Student: How does a binder grip a helical surface where small nonpolar side chains and exposed backbone lie among charged residues? The target is a putative transcriptional regulator from Betaproteobacteria, and the binder is a nanobody.

Target sequence: MQALDIQYALKKAGISQAAIARQVSVSQVTVSYVVAGKTTSRPIAEAIATATGLTLDVLWPGKYPTHTPEASS

Starting nanobody: QVQLQESGGGLVQAGGSLRLSCAASGSIDPDYNMGWYRQAPGKEREFVAAILRNGTIIYRDSVKGRFTISRDNAKNTVYLQMNSLKPEDTAVYYCAALESPDDGMIAYWGQGTQVTVSS

Predicted starting complex, target first:
Amino acid sequence: MQALDIQYALKKAGISQAAIARQVSVSQVTVSYVVAGKTTSRPIAEAIATATGLTLDVLWPGKYPTHTPEASS
Amino acid sequence: QVQLQESGGGLVQAGGSLRLSCAASGSIDPDYNMGWYRQAPGKEREFVAAILRNGTIIYRDSVKGRFTISRDNAKNTVYLQMNSLKPEDTAVYYCAALESPDDGMIAYWGQGTQVTVSS
């Protein structure tokens, strides 16, 4: 989804980015960056996914993989 | 398979309190994110509160300070304590369980419990 679509989903859910920031204990700027896909944060992303009822892959395709190549070994 | 059963709904006067319970049956992974949602007639479903597996709690803005979500992992049960109820809180309340985002999220929904707040 694009940032505007995610913002709309949060509005429909009745929770603001400011509220997510307060309740997750992070800055509003950090929440806005996660919404825009400019940074990743599983705690923030899970809060948004739970609030909207959407999956991480729907919200941010490929940004939160369920598996990753193993670490450099 | 997860099955969710809500209870504790009913009719209450404005200013009153209700406590909703959501019991998960079967073998439920305690690592699920759990949430409450509601839908009033003629409106879209809206988020109410969630308690994430990491302990983070989120509320919709209009219920923060009035509602309290909690979880008893030993009983696989989530509670929503609703205080200072208002007529606008009238809705069918649904419990939901969302799997770990590492496996992709799968939402499981209860059948809903009616909450009616009279003025």
């Amino acid at each position: 989804m694009q940032a505007l679509d995610i913002q709309y989903a949060l509005k429909k859910a009745g929770i603001s980015q400011a509220a997510i920031a307060r309740q997750v204990s992070v800055s509003q700027v950090t929440v806005s960056y996660v919404v825009a896909g400019k940074t990743t944060s599983r705690p923030i992303a899970e809060a948004i996914a739970t609030a909207t009822g959407l999956t991480l892959d729907v919200l941010w395709p490929g940004k939160y993989p369920t598996h990753t190549p193993e670490a450099s070994s | 398979q997860v099955q969710l059963q809500e209870s504790g709904g009913g009719l209450v006067q404005a200013g009153g309190s209700l406590r909703l319970s959501c019991a998960a049956s079967g073998s439920i992974d305690p690592d699920y994110n759990m949430g409450w949602y509601r839908q009033a007639p003629g409106k879209e479903r809206e988020f109410v509160a969630a308690i994430l597996r990491n302990g983070t709690i989120i509320y919709r803005d209009s219920v923060k300070g009035r509602f309290t979500i909690s979880r008893d992992n030993a009983k696989n049960t989530v509670y929503l304590q609703m205080n200072s109820l208002k007529p606008e809180d009238t809705a069918v309340y649904y419990c939901a369980a969302l799997e770990s985002p590492d496996d992709g999220m799968i939402a499981y929904w209860g059948q809903g419990t009616q909450v009616t707040v009279s003025s």

Tutor: It has to cover nonpolar surface while leaving polar groups with partners or access to water. All structures and binding effects here come from prediction, not laboratory measurement. Numbering is sequential along each chain, without an antibody scheme.

Student: Would M105S, in CDR3, likely compromise the binder's hold?

Tutor: Yes, a weaker hold is predicted. Methionine packs against target T55, whereas the serine design cannot be placed reliably, leaving the cause uncertain. The start remains the running best.

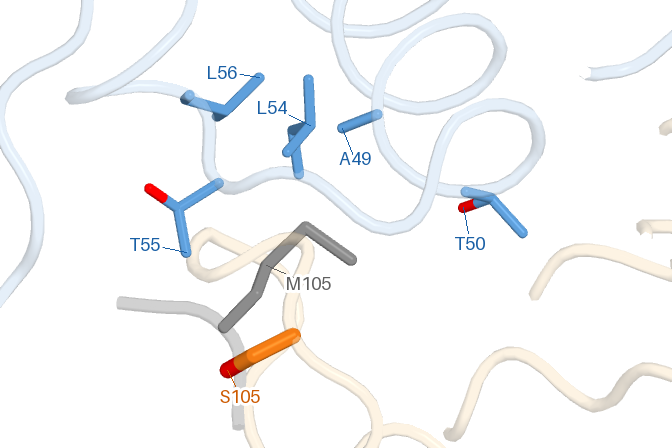
M105S near target A49, T50, L54, T55 and L56, with the old side chain gray, the new one orange and target residues blue. Throughout, dashed lines are the polar contacts of just the one model drawn; some don't hold up in repeat predictions, and the text doesn't count them.

Student: Following D102N, how does the binder compare with the running best?

Tutor: It is predicted to bind better, so D102N is kept. This CDR3 residue trades a salt bridge with target R42 for packing against target T66, while binder D103 approaches the like-charged target D57. Those contacts do not readily explain the gain.

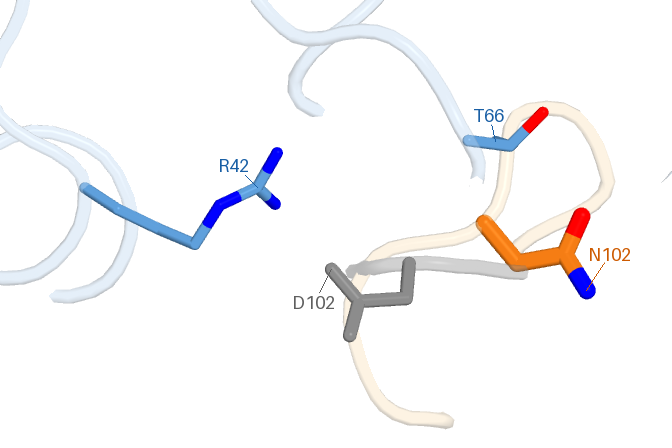
D102N with target R42 and T66.

Student: Is the binder improved by D103Y?

Tutor: It appears not; predicted binding is about the same. Tyrosine removes the charge near target D57 but only grazes target H67 and P69, and binder N102 loses its packing on target T66. The effects may cancel. D103 stays.

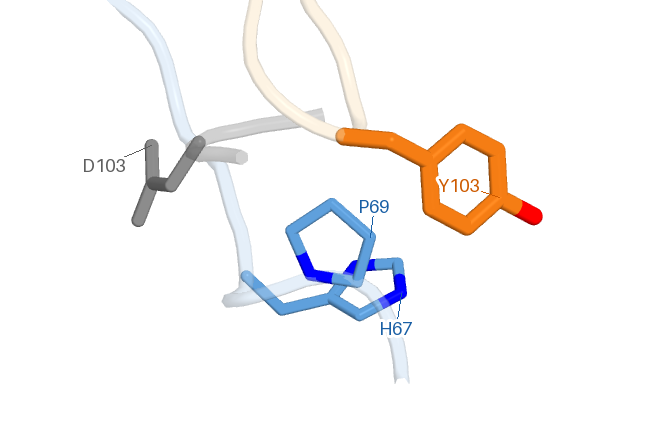
D103Y with target H67 and P69, the old binder overlaid on the new pose.

Student: Would M34V with A107I loosen the hold?

Tutor: Unlikely; it is predicted to tighten, and both carry forward. In CDR3, isoleucine reaches target L54 and T55, where alanine has no steady contact. Binder D103 also leaves the vicinity of target D57. Position 34, in CDR1, makes no steady contact either way. Added nonpolar packing is a plausible cause, though neither mutation is tested alone.

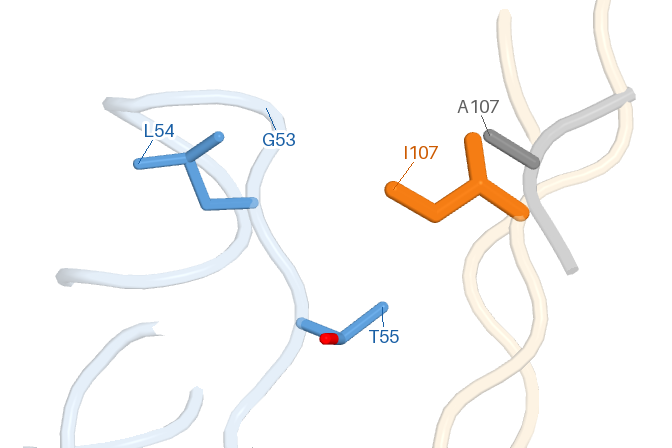
A107I with target G53, L54 and T55.

Student: After L98W and N102R, how does binding compare?

Tutor: It is predicted to be far worse, and both are dropped. In CDR3, L98 rests against target T50, while N102 only brushes target R42, T66 and H67. The new design has no dependable pose. Tryptophan may be too bulky, or arginine may be repelled by target R42.

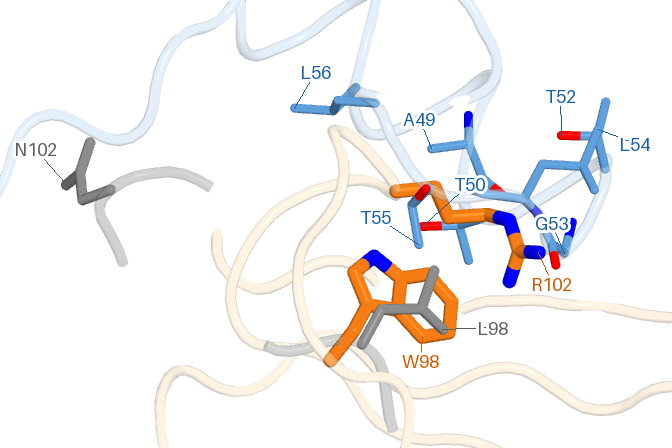
N102R and L98W overlaid on the earlier design's pose, with target A49, T50 and T52 through L56.

Student: Does N102G improve the binder?

Tutor: Apparently not; modelled binding hardly changes, so N102 stays. Glycine skims target T66 and H67 much as asparagine does, suggesting that this side chain contributes little here. Binder D61 gains a salt bridge to target R22 without evident benefit.

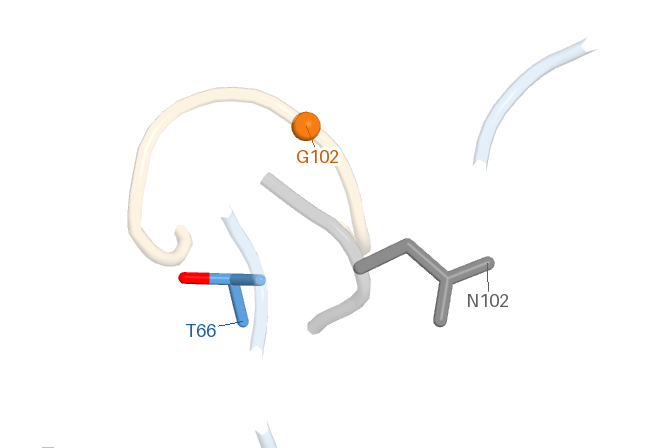
N102G with target T66, the old binder overlaid on the new pose.

Student: Would I57T, in CDR2, compromise the hold?

Tutor: Unlikely; the predicted hold stays about the same. Either residue only grazes target Q23, which may explain why a more polar one is tolerated. Binder Y37 loses its packing on target G53. The running best keeps I57.

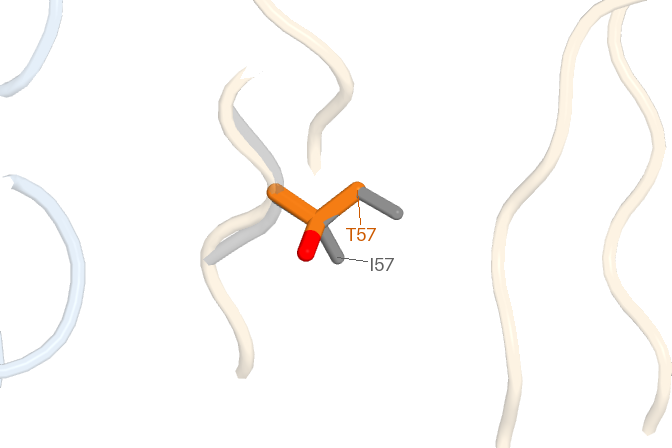
I57T, with no target residue close enough to draw.

Student: With I58Y and M105S, how does the design compare?

Tutor: Predicted binding is far worse, and neither is kept. I58, in CDR2, lies against target Q23 and A47, and M105 against target T55 and L56. The mutated binder finds no reliable pose. A tyrosine ring might crowd those helices, but its effect cannot be separated from serine's.

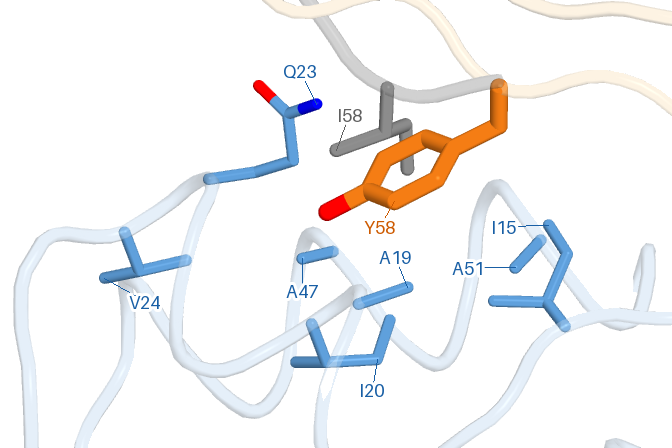
I58Y with target I15, A19, I20, Q23, V24, A47 and A51.

Student: Is the binder improved by Y59F with P101R?

Tutor: It appears so in the prediction, and both carry forward. Position 59, in CDR2, keeps its backbone hydrogen bond to target Q23, which needs no hydroxyl. In CDR3, proline's packing on target E46 and L56 gives way to arginine just brushing target R42. The gain may arise elsewhere: binder E44 packs against target K12, binder I58 against target V24, and binder D61 forms a salt bridge with target R22.

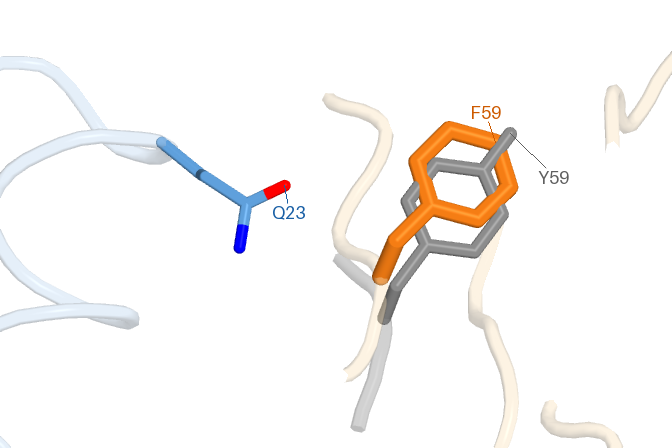
Y59F with target Q23.

Student: Would L98I with S100T weaken the hold?

Tutor: Yes, that is the prediction, so both are dropped. Isoleucine keeps leucine's contact with target T50 but loses target A49. Serine's hydrogen bonds to target R42 and E46 give way to threonine packing on E46, and packing elsewhere on target K12, V24 and E46 disappears. Both new side chains branch near the backbone, which may suit this part of CDR3 poorly.

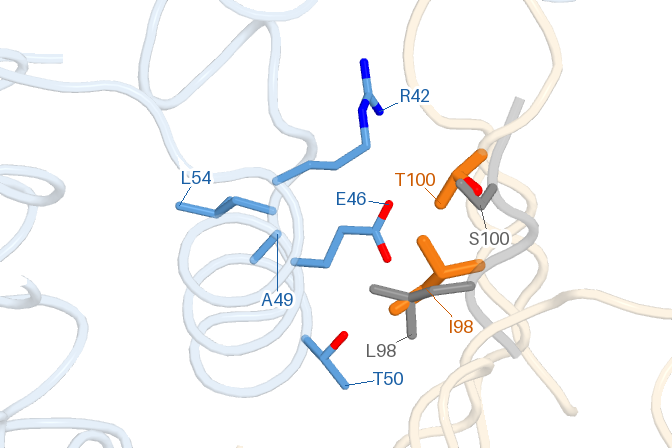
S100T and L98I with target R42, E46, A49, T50 and L54.

Student: Following L98I and N102G, how does binding compare?

Tutor: It is computed to be worse, and neither stays. Position 98 again loses target A49. The pose shifts, adding hydrogen bonds, including one from glycine's backbone to target R42, but losing framework contacts with target K12, A13 and G53. Since N102G alone is neutral in an earlier design, suspicion falls on isoleucine.

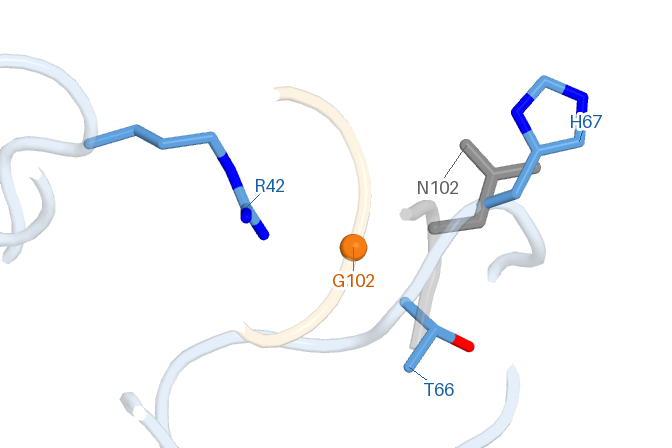
N102G with target R42, T66 and H67.

Student: Do L52W and N54F, in CDR2, improve the binder?

Tutor: It appears not; predicted binding worsens greatly, and both are discarded. L52 sits against target A47 and T50, while N54 grazes target P43. With both rings present there is no trustworthy pose, perhaps because they cannot fit against that helix.

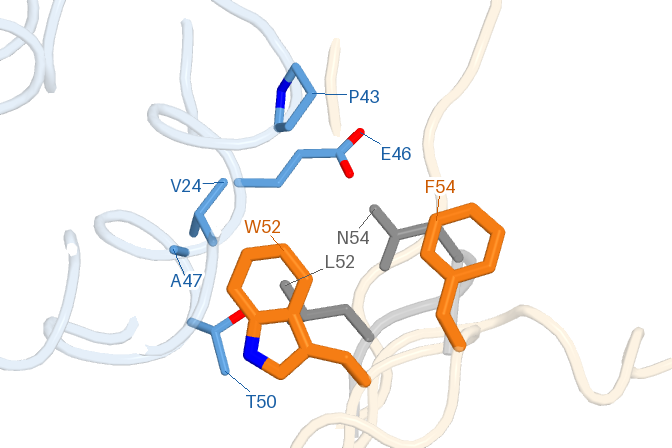
L52W and N54F with target V24, P43, E46, A47 and T50.

Student: Would L98D with R101E compromise the hold?

Tutor: Yes, severely in the prediction, so neither is kept. L98 covers target A49 and T50, and R101 lightly touches target R42; the acidic design cannot be placed confidently. Burying a carboxylate where leucine sits is probably costly, and target E46 might repel the added charges.

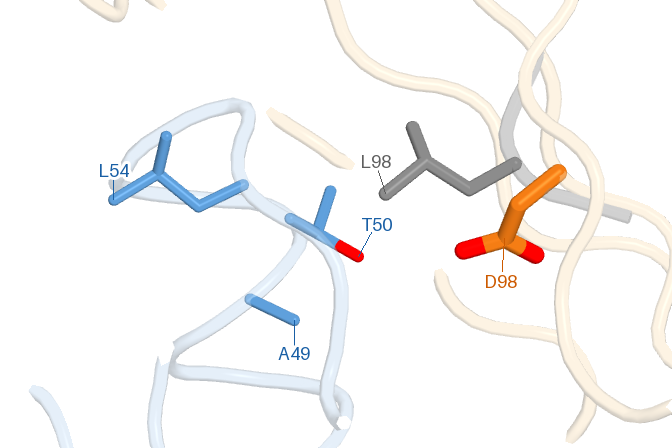
L98D with target A49, T50 and L54.

Student: How does a design with R53M and N54F compare with the running best?

Tutor: It is expected to bind worse and is set aside. R53 forms a salt bridge with target E46, despite lying near target R42, and N54 brushes target P43. Neither replacement makes steady contact. The lost charge pair is a plausible cause, though phenylalanine may contribute.

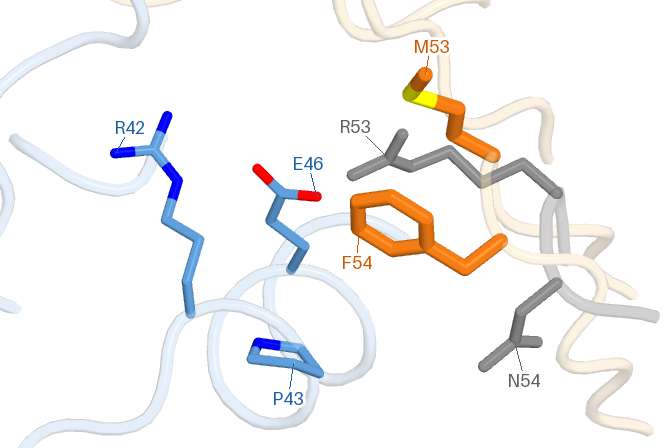
R53M and N54F with target R42, P43 and E46.

Student: Is the binder improved by V34D with I57V?

Tutor: It appears not; predicted binding worsens, and both are dropped. The positions still only graze target T50 and Q23, respectively. Elsewhere, contacts form with target Q23, T50 and T66, while framework packing on target K12 and G53 is lost. Position 34 usually faces a nanobody's core, so a charge could disturb the fold.

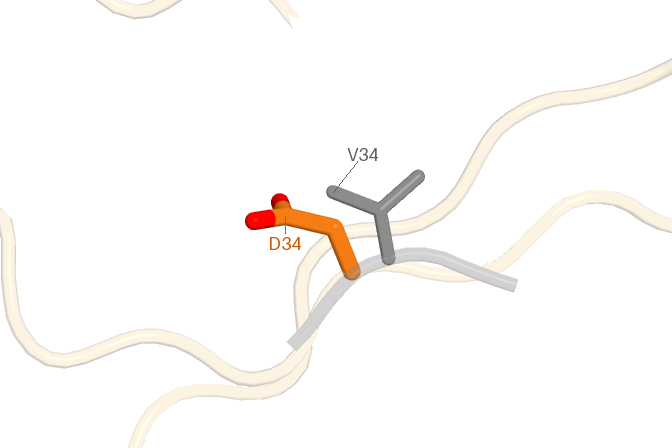
V34D, with no target residue near enough to draw.

Student: Would G35A with L98F loosen the hold?

Tutor: Likely so; the modelled hold weakens, and neither carries forward. Position 35, in CDR1, skims target T50 either way. Phenylalanine covers target T50 and G53 instead of A49 and T50. Hydrogen bonds appear elsewhere, but binder W109 loses target G53 and binder I58 loses target V24. The added bulk may displace neighbouring packing.

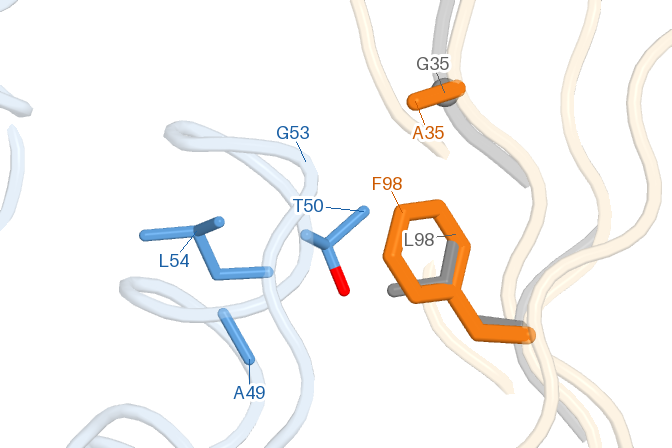
L98F and G35A with target A49, T50, G53 and L54.

Student: Following F59Y and N102Y, how does binding compare?

Tutor: It is predicted to be comparable, so the running best stands. The backbone bond to target Q23 persists, and position 102 brushes target T66 and H67 instead of P65 and H67, so its ring seems to find little to grip. Binder W109 loses its packing on target G53.

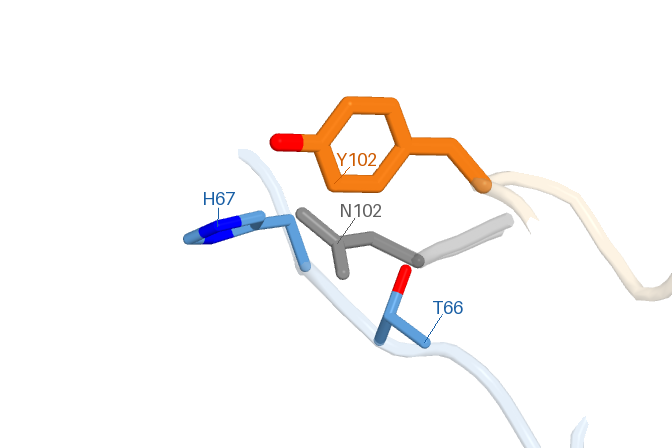
N102Y with target T66 and H67.

Student: Is the binder improved by F59Y with M105S?

Tutor: It appears so; predicted binding strengthens, and both are kept. Position 59 retains its bond to target Q23. Methionine's packing on target E46, T55 and L56 gives way to serine grazing target T55 and D57. However, binder G104 now bonds backbone to backbone with target L56, binder A50 packs against target T50, and binder S100 bonds to target R42 through backbone instead. A smaller residue may let this CDR3 settle closer, but M105S hurts the starting design, so any benefit seems to depend on the surrounding sequence.

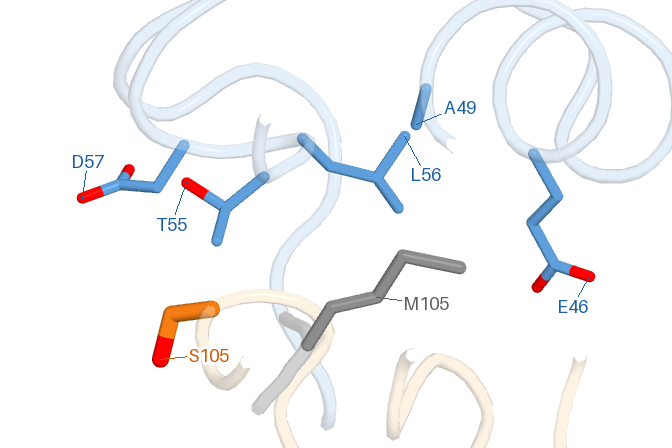
M105S with target E46, A49, T55, L56 and D57.

Student: Which design is best overall?

Tutor: That one, carrying M34V, P101R, D102N, M105S and A107I, with Y59 restored. It is predicted to bind far better than the start, with moderate confidence in its interface.

Final sequence: QVQLQESGGGLVQAGGSLRLSCAASGSIDPDYNVGWYRQAPGKEREFVAAILRNGTIIYRDSVKGRFTISRDNAKNTVYLQMNSLKPEDTAVYYCAALESRNDGSIIYWGQGTQVTVSS

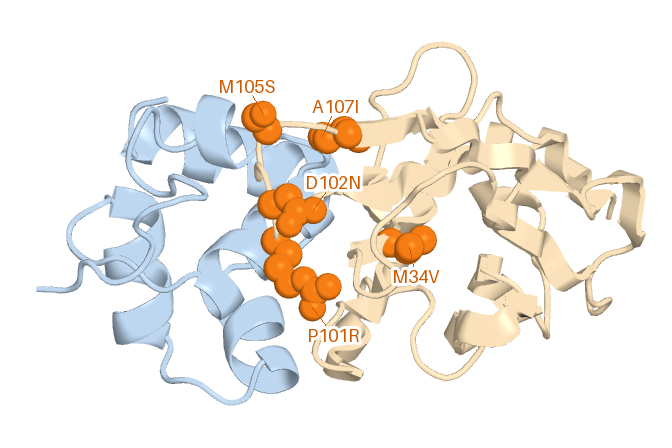
The whole final complex, target pale blue and binder pale orange, with side chains that differ from the start as orange spheres.

Student: What does this target want from a binder?

Tutor: The predictions favor medium-sized aliphatic side chains against its helices: binder L52 and L98 over target A47, A49 and T50, binder I58 at target Q23, V24 and A47, and binder I107 at neighbouring target L54 and T55. Framework Y37, F47 and W109 extend that packing.

Around it, the favored design pairs binder R53 with target E46 and binder D61 with target R22. It keeps serine at binder position 100 and makes backbone hydrogen bonds with target A13, Q23, R42, L56 and T66. Binder position 102 accepts several uncharged residues, while the preference at 105 depends on context.

The predictions argue against aromatic bulk at binder positions 52, 58 and 98, isoleucine at 98, acids at 34 or 98, and losing R53. These warnings come from paired mutations, so each is an inference, with the most consistent evidence for keeping leucine at 98.